# Designing a nanobody against a phage protein

The target is a phage protein: MKIKIEKEMNLPELIQWAWDNPKLSGNKRFYSNDVERNCCVTFDVDSILCNVTGYVSINDKFTVQEEI

The starting nanobody, numbered sequentially like the target: QVQLQESGGGLVQAGGSLRLSCAASGTIFIINIMGWYRQAPGKEREFVATINNDRKTRYADSVKGRFTISRDNAKNTVYLQMNSLKPEDTAVYYCAVLAIILGEEDGLKNYWGQGTQVTVSS

Modelled complex:
């Protein structure tokens, strides 16, 4: 049985998580938890290079789901 | 703000080897991922290899077993050892990095080099 949990991550942690979880990070949009910011990060499933829509700050936080 | 300098391209016979290097410089907080892409004439740019901070690697299927990516974090430099080269490996090879920059607008950005030509003759 798999259980989903949520983790909050800063930008370096999100990039590391995307590298470690390419099937989960590919083709997904990651939005800053700050609702006033209009920014979005996506990752290439193969290379884990990314695209940014809007401006991403090192202080932004992102919520991701993991399965246990 | 980040400059990438590629070197090591050239002309080589099929079956030969080349080693590409790419040094990153500038105002950089963290270089998370370094890698190589290539583009042959008339084709889209394609992924070749990437390496993360922990030196874990990813390769395109077309180069597995022949190409090896490595990095020297002290020099902010990534290498691509290309062995058993084939004419279909002929392309402009681009260094790419994913970096976090402290500064004004963008905290996270992909940076690309100018490219280095690799030509493999049959």
């Amino acid at each position: 049985m798999k259980i989903k949990i949520e983790k909050e991550m800063n930008l370096p942690e999100l990039i590391q998580w995307a590298w470690d979880n390419p099937k989960l990070s590919g083709n997904k949009r990651f939005y800053s938890n700050d609702v006033e910011r209009n920014c979005c990060v996506t990752f290439d499933v193969d290379s884990i290079l990314c695209n940014v829509t809007g401006y991403v700050s090192i202080n932004d936080k992102f919520t991701v789901q993991e399965e246990i | 703000q980040v400059q990438l300098q590629e070197s090591g391209g050239g002309l080589v016979q099929a079956g030969g080897s080349l080693r590409l290097s790419c040094a990153a410089s500038g105002t950089i907080f963290i270089i998370n991922i370094m890698g190589w892409y290539r583009q042959a004439p008339g084709k889209e740019r394609e992924f070749v290899a990437t390496i993360n901070n922990d030196r874990k690697t990813r390769y395109a299927d077309s180069v597995k077993g022949r190409f090896t990516i490595s990095r020297d974090n002290a020099k902010n430099t990534v290498y691509l050892q290309m062995n058993s080269l084939k004419p279909e490996d002929t392309a402009v090879y681009y260094c790419a990095v994913l970096a976090i920059i402290l500064g004004e607008e963008d905290g996270l950005k992909n940076y690309w080099g100018q490219g280095t030509q690799v030509t493999v003759s049959s």

All structures and binding effects here are computed predictions, not measurements.

## Round 1

Does L108Q weaken or strengthen the binder's grip on the target?

It is predicted to weaken it. In the binder's CDR3, L108 nestles among target L11, I15, C50 and V52. With glutamine there, no reliable pose emerges, plausibly because a polar amide suits this greasy patch poorly.

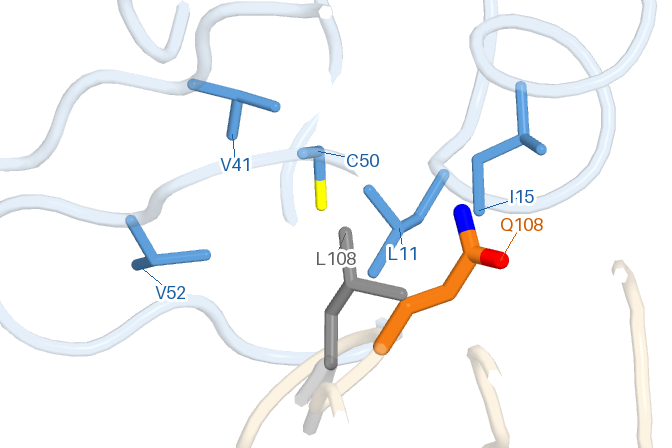
L108Q, overlaid on the earlier pose, near target L11, I15, C50 and V52, with the old side chain gray, the new orange and target residues blue. Here and below, any dashes link polar atoms that lie close in one sampled model; the text counts only contacts that most of the models share.

## Round 2

What do T50A and D106G do to the interaction?

They greatly tighten the modelled interaction, giving a new running best. In CDR2, threonine 50 rests against target W19 and S47, whereas alanine meets W19 and I48, a likely better match for its nonpolar methyl. CDR3 position 106 only grazes the target either way, but binder L108 gains contact with target V41 and a backbone hydrogen bond to V56. Glycine's flexibility may let the loop settle, though neither substitution is tested alone.

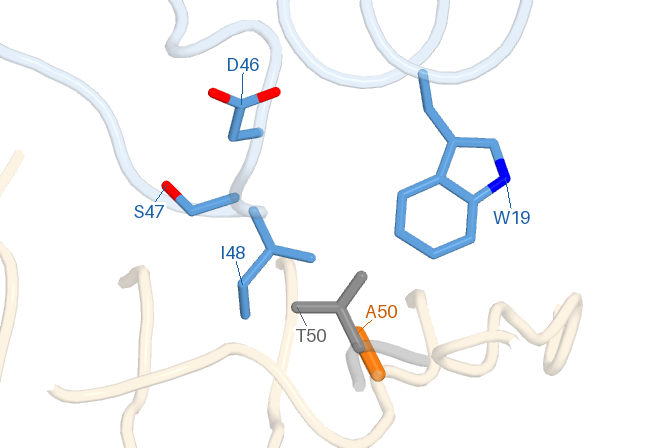
T50A beside target W19, S47 and I48.

## Round 3

True or false: N110K makes the nanobody a weaker binder?

True, in the prediction, so the running best stands. The CDR3 lysine keeps asparagine's contact with target L49 and its hydrogen bond to the C50 backbone, and adds one to N51. These contacts do not explain the decline.

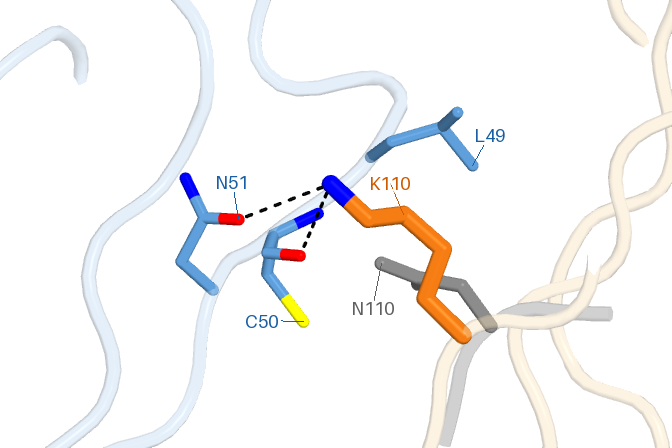
N110K beside target L49, C50 and N51.

## Round 4

Is the interaction likely to be reinforced by A50M and T57S?

No, it is likely undermined, and both are dropped. Methionine keeps alanine's contacts with target W19 and I48 and also reaches S47, while CDR2 position 57 still just brushes W19. Binder K56, however, loses its contact with W19 and its salt bridge to target D20. The bulkier methionine may displace this loop, though the serine could contribute.

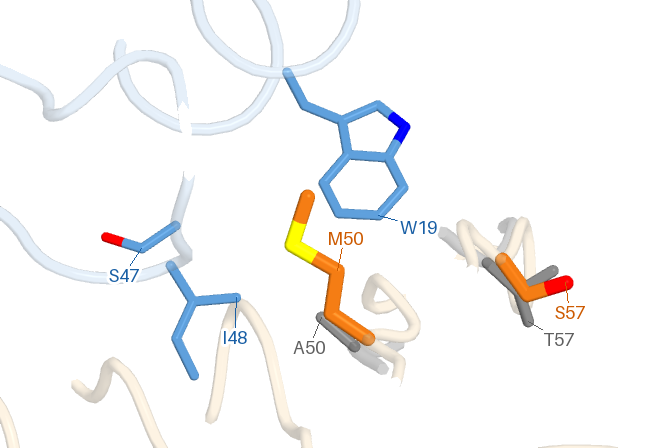
A50M and T57S near target W19, S47 and I48.

## Round 5

What happens to binding when the binder carries D54E and V97D?

Binding probably deteriorates sharply, and the pair is discarded. CDR2 position 54 skims target Q16 with either acid, while CDR3 position 97 loses its faint touch on L49. Binder Y37 and L98 gain contacts, but CDR1 residues F29, N32 and I33 let go of target I58, I15 and I48, respectively. A charge at the base of CDR3 may disturb how the loops sit.

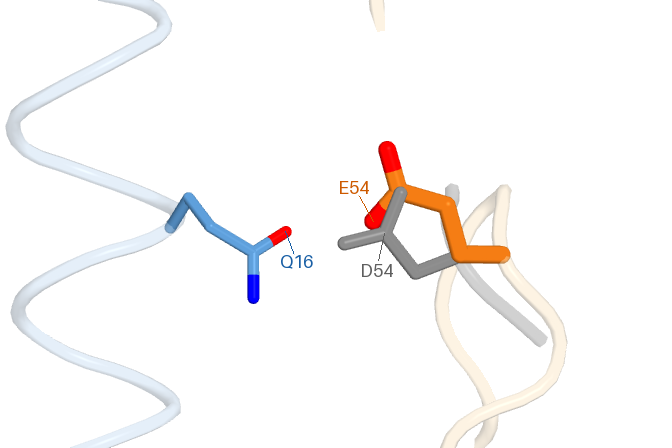
D54E beside target Q16.

## Round 6

Do A50T and K56R weaken or strengthen the grip?

They weaken the computed grip, leaving the running best unchanged. Arginine preserves lysine's contact with target W19 and its salt bridge to D20. Threonine trades target I48 for S47, hydrogen bonding to that residue's backbone, and binder N110 shifts its packing from target L49 to C50. The polar bond may be poor compensation for the lost nonpolar contact.

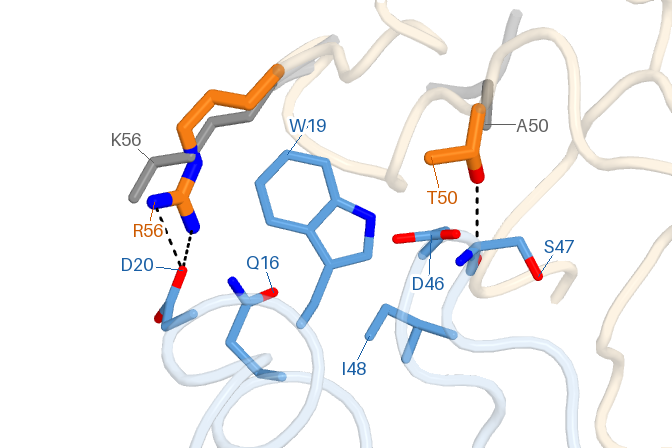
K56R and A50T near target W19, D20, S47 and I48.

## Round 7

What do A50T and R58K do to the interaction?

They are predicted to loosen it and are not kept. In CDR2, lysine 58 lies against target W19 and hydrogen bonds to its backbone, just as arginine does. Threonine 50 again gives up target I48, making it the likelier culprit.

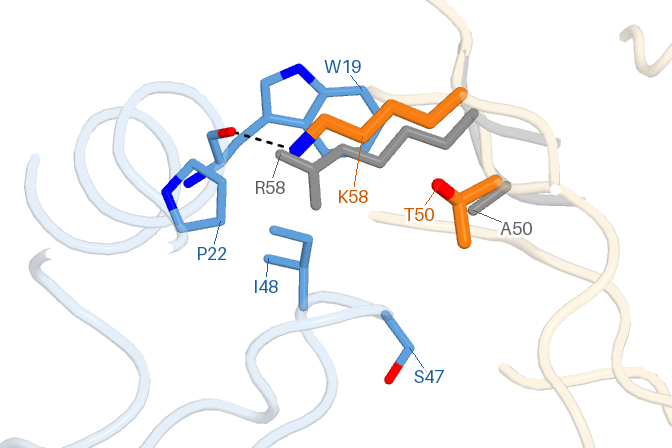
R58K and A50T near target W19, P22 and I48.

## Round 8

True or false: D54E with R58K makes a weaker binder?

False, the predicted binding is stronger, and this becomes the running best. Binder E54 still only skims target Q16. With alanine at binder position 50, K58 keeps its hold on target W19, adding contact with I48 and a hydrogen bond to the D46 backbone. The credit cannot be divided, but the result points to V97D and A50T as the liabilities in rounds 5 and 7.

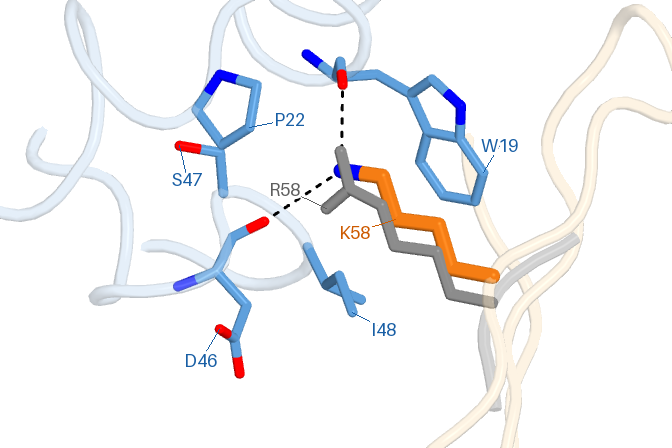
R58K beside target W19, D46 and I48.

## Round 9

Is N110K likely to reinforce the interaction in this design?

Yes, it likely does, giving a new running best. As in round 3, lysine retains target L49 and the C50 backbone bond while reaching N51. Meanwhile, binder K58 loses its bond to target D46, and binder L108 its contact with C50. The same local gain now accompanies the opposite outcome, so its value seems to depend on the CDR2 substitutions, for reasons the contacts leave unclear.

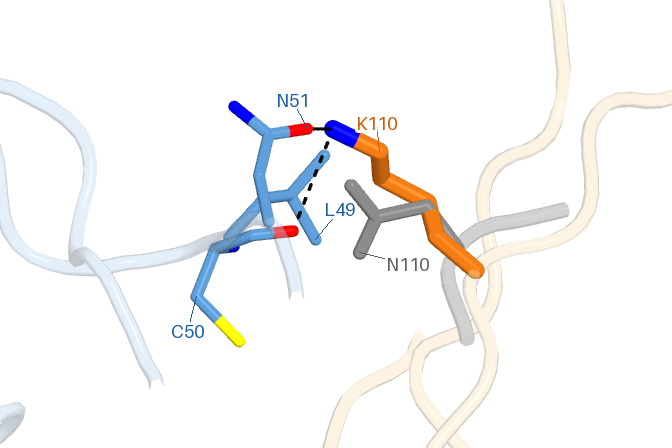
N110K beside target L49, C50 and N51.

## Round 10

What happens to binding with L98V and G106N?

It probably deteriorates badly, so neither is adopted. In CDR3, L98 spans target I15 and C50, whereas the shorter valine meets L49 instead, as does binder A96. N106 makes only glancing contact with target Y55 and V56, and binder K110 loses its bond to the C50 backbone. Shorter reach, a stiffer loop or both could be responsible.

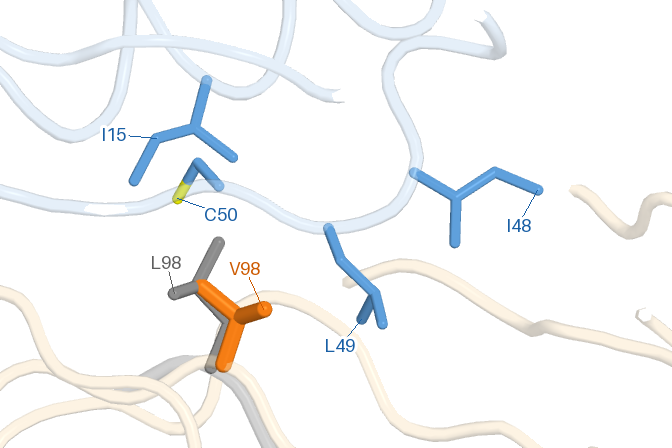
L98V near target I15, L49 and C50.

## Round 11

Do L102T and G106I weaken or strengthen the grip?

They weaken the modelled grip considerably and are set aside. CDR3's L102 leans on target I58, but the smaller, polar threonine finds no lasting partner. I106 gains target S57, and binder K110 a salt bridge to D44. Yet binder I100 leaves target I58, and the bonds to the V56 and C50 backbones vanish, suggesting that CDR3 slips out of place.

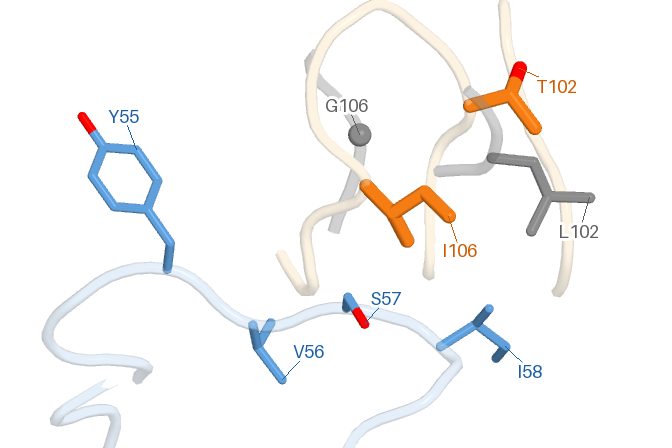
G106I and L102T near target Y55, V56, S57 and I58.

## Round 12

What do I33G and A50G do to the interaction?

They are expected to loosen it severely, and the running best stays. CDR1's I33 touches target I15, W19 and I48, with binder A50 sharing the last two. With both side chains removed, no dependable pose is found, presumably because this hydrophobic surface has lost its support.

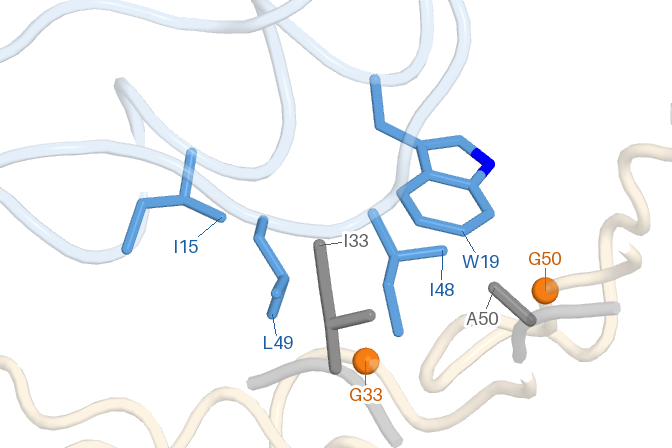
I33G and A50G near target I15, W19 and I48.

## Round 13

True or false: K58R with K110N makes a weaker binder?

True, it is predicted to be far weaker, so both lysines stay. Arginine 58 holds target W19 but loses I48, and asparagine 110 loses the bond to target N51. Binder I100 and L108 pick up target I15 and C50, apparently without compensating. This design is round 2's plus D54E, which suggests the glutamate alone does not account for round 8.

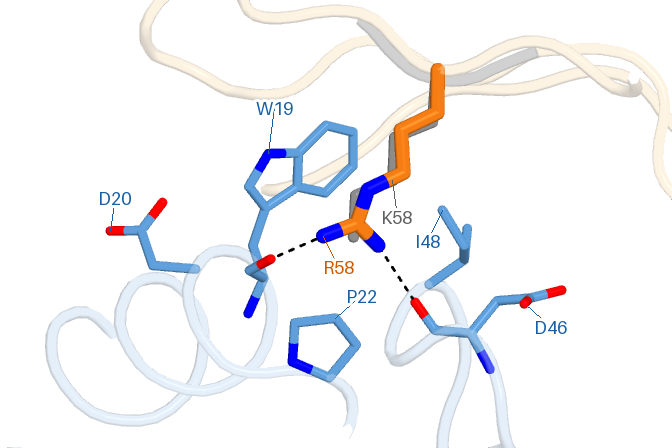
K58R beside target W19, D46 and I48.

## Round 14

Is L98W likely to reinforce the interaction?

No, it likely undermines it badly and is rejected. Leucine fits against target I15 and C50, while tryptophan yields no trustworthy pose. Its rigid ring is probably too large, and with round 10 this suggests a space suited to leucine's size.

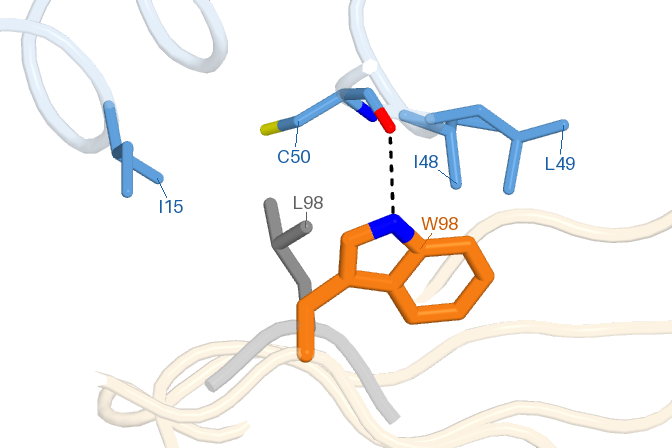
L98W near target I15, L49 and C50.

## Round 15

What happens to binding with E54G and G107T?

It probably falls steeply, and neither is retained. Binder E54 by now rests on target Q16, a contact glycine loses. CDR3 position 107 only grazes target Y55 and V56 as threonine, but neighboring L108 swaps target V41 for C50 and loses its V56 backbone bond. Binder K110 exchanges its C50 backbone bond for a salt bridge to target D44. Branched threonine may prevent a loop shape that glycine allows.

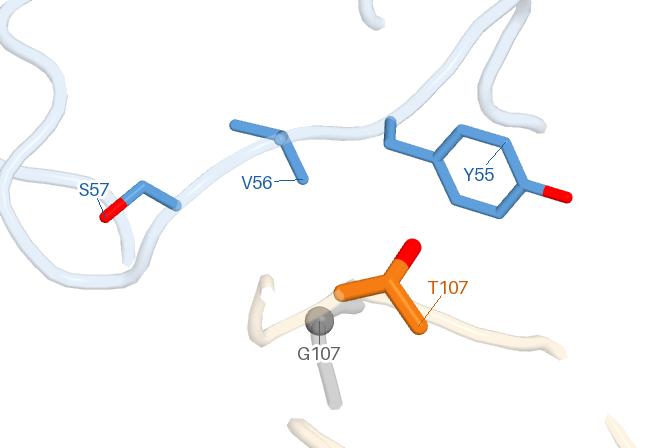
G107T beside target Y55, V56 and S57.

## Round 16

Do I33L and I100L weaken or strengthen the grip?

They weaken the predicted grip greatly and are not carried forward. Leucine 33 keeps target W19 and I48 but misses I15, while CDR3's leucine 100 keeps I58 but misses L11 and P12. Binder L98 also leaves I15, and L108 gains C50 but loses V41 and the V56 backbone bond. Since the two amino acids are isomers, branching seems to matter at one or both positions.

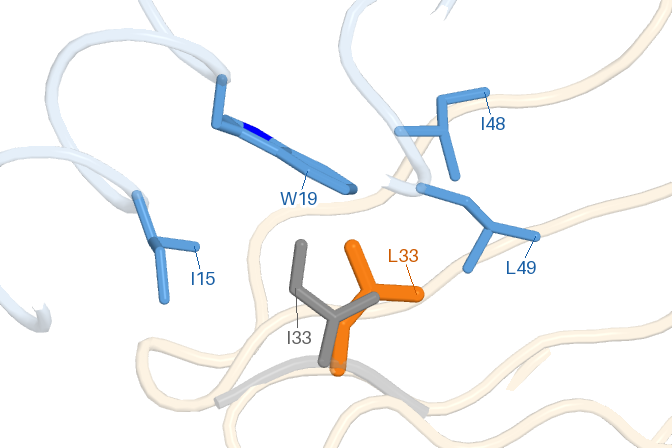
I33L near target I15, W19 and I48.

## What does this target want from a binder?

The best design overall comes from round 9. It carries T50A, D54E, R58K, D106G and N110K, and is predicted to bind far better than the start, with a confidently modelled interface.

Its sequence is: QVQLQESGGGLVQAGGSLRLSCAASGTIFIINIMGWYRQAPGKEREFVAAINNERKTKYADSVKGRFTISRDNAKNTVYLQMNSLKPEDTAVYYCAVLAIILGEEGGLKKYWGQGTQVTVSS

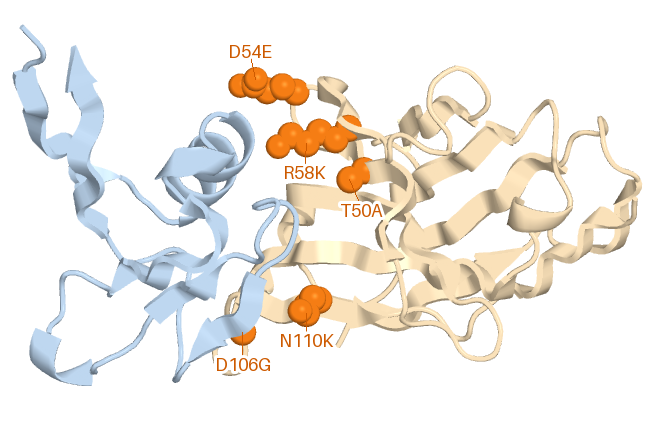
The final complex, with the target pale blue, the binder pale orange and side chains that differ from the start as orange spheres.

The predictions favor closely fitted nonpolar side chains. Binder I33 and a small A50 cover target W19 and I48. In CDR3, L98, I100, L102 and L108 cover the surface formed by target L11, P12, I15, V41, C50, V52 and I58, while framework Y37 and W112 rest on target L49.

Around these, the predictions favor lysines: binder K56 pairs with target D20, K58 bonds to the W19 backbone, and K110 bonds to N51 and the C50 backbone. K110 helps only once binder E54 and K58 are present. Glycines at binder positions 106 and 107 appear to help L108 keep its backbone bond to target V56.

The changes to avoid are a polar residue at binder position 108, a bulky ring at 98 and, on evidence from paired substitutions, a charge at 97, anything larger than alanine at 50, or trimming and reshaping the hydrophobic side chains. An extra hydrogen bond or salt bridge does not by itself ensure better predicted binding.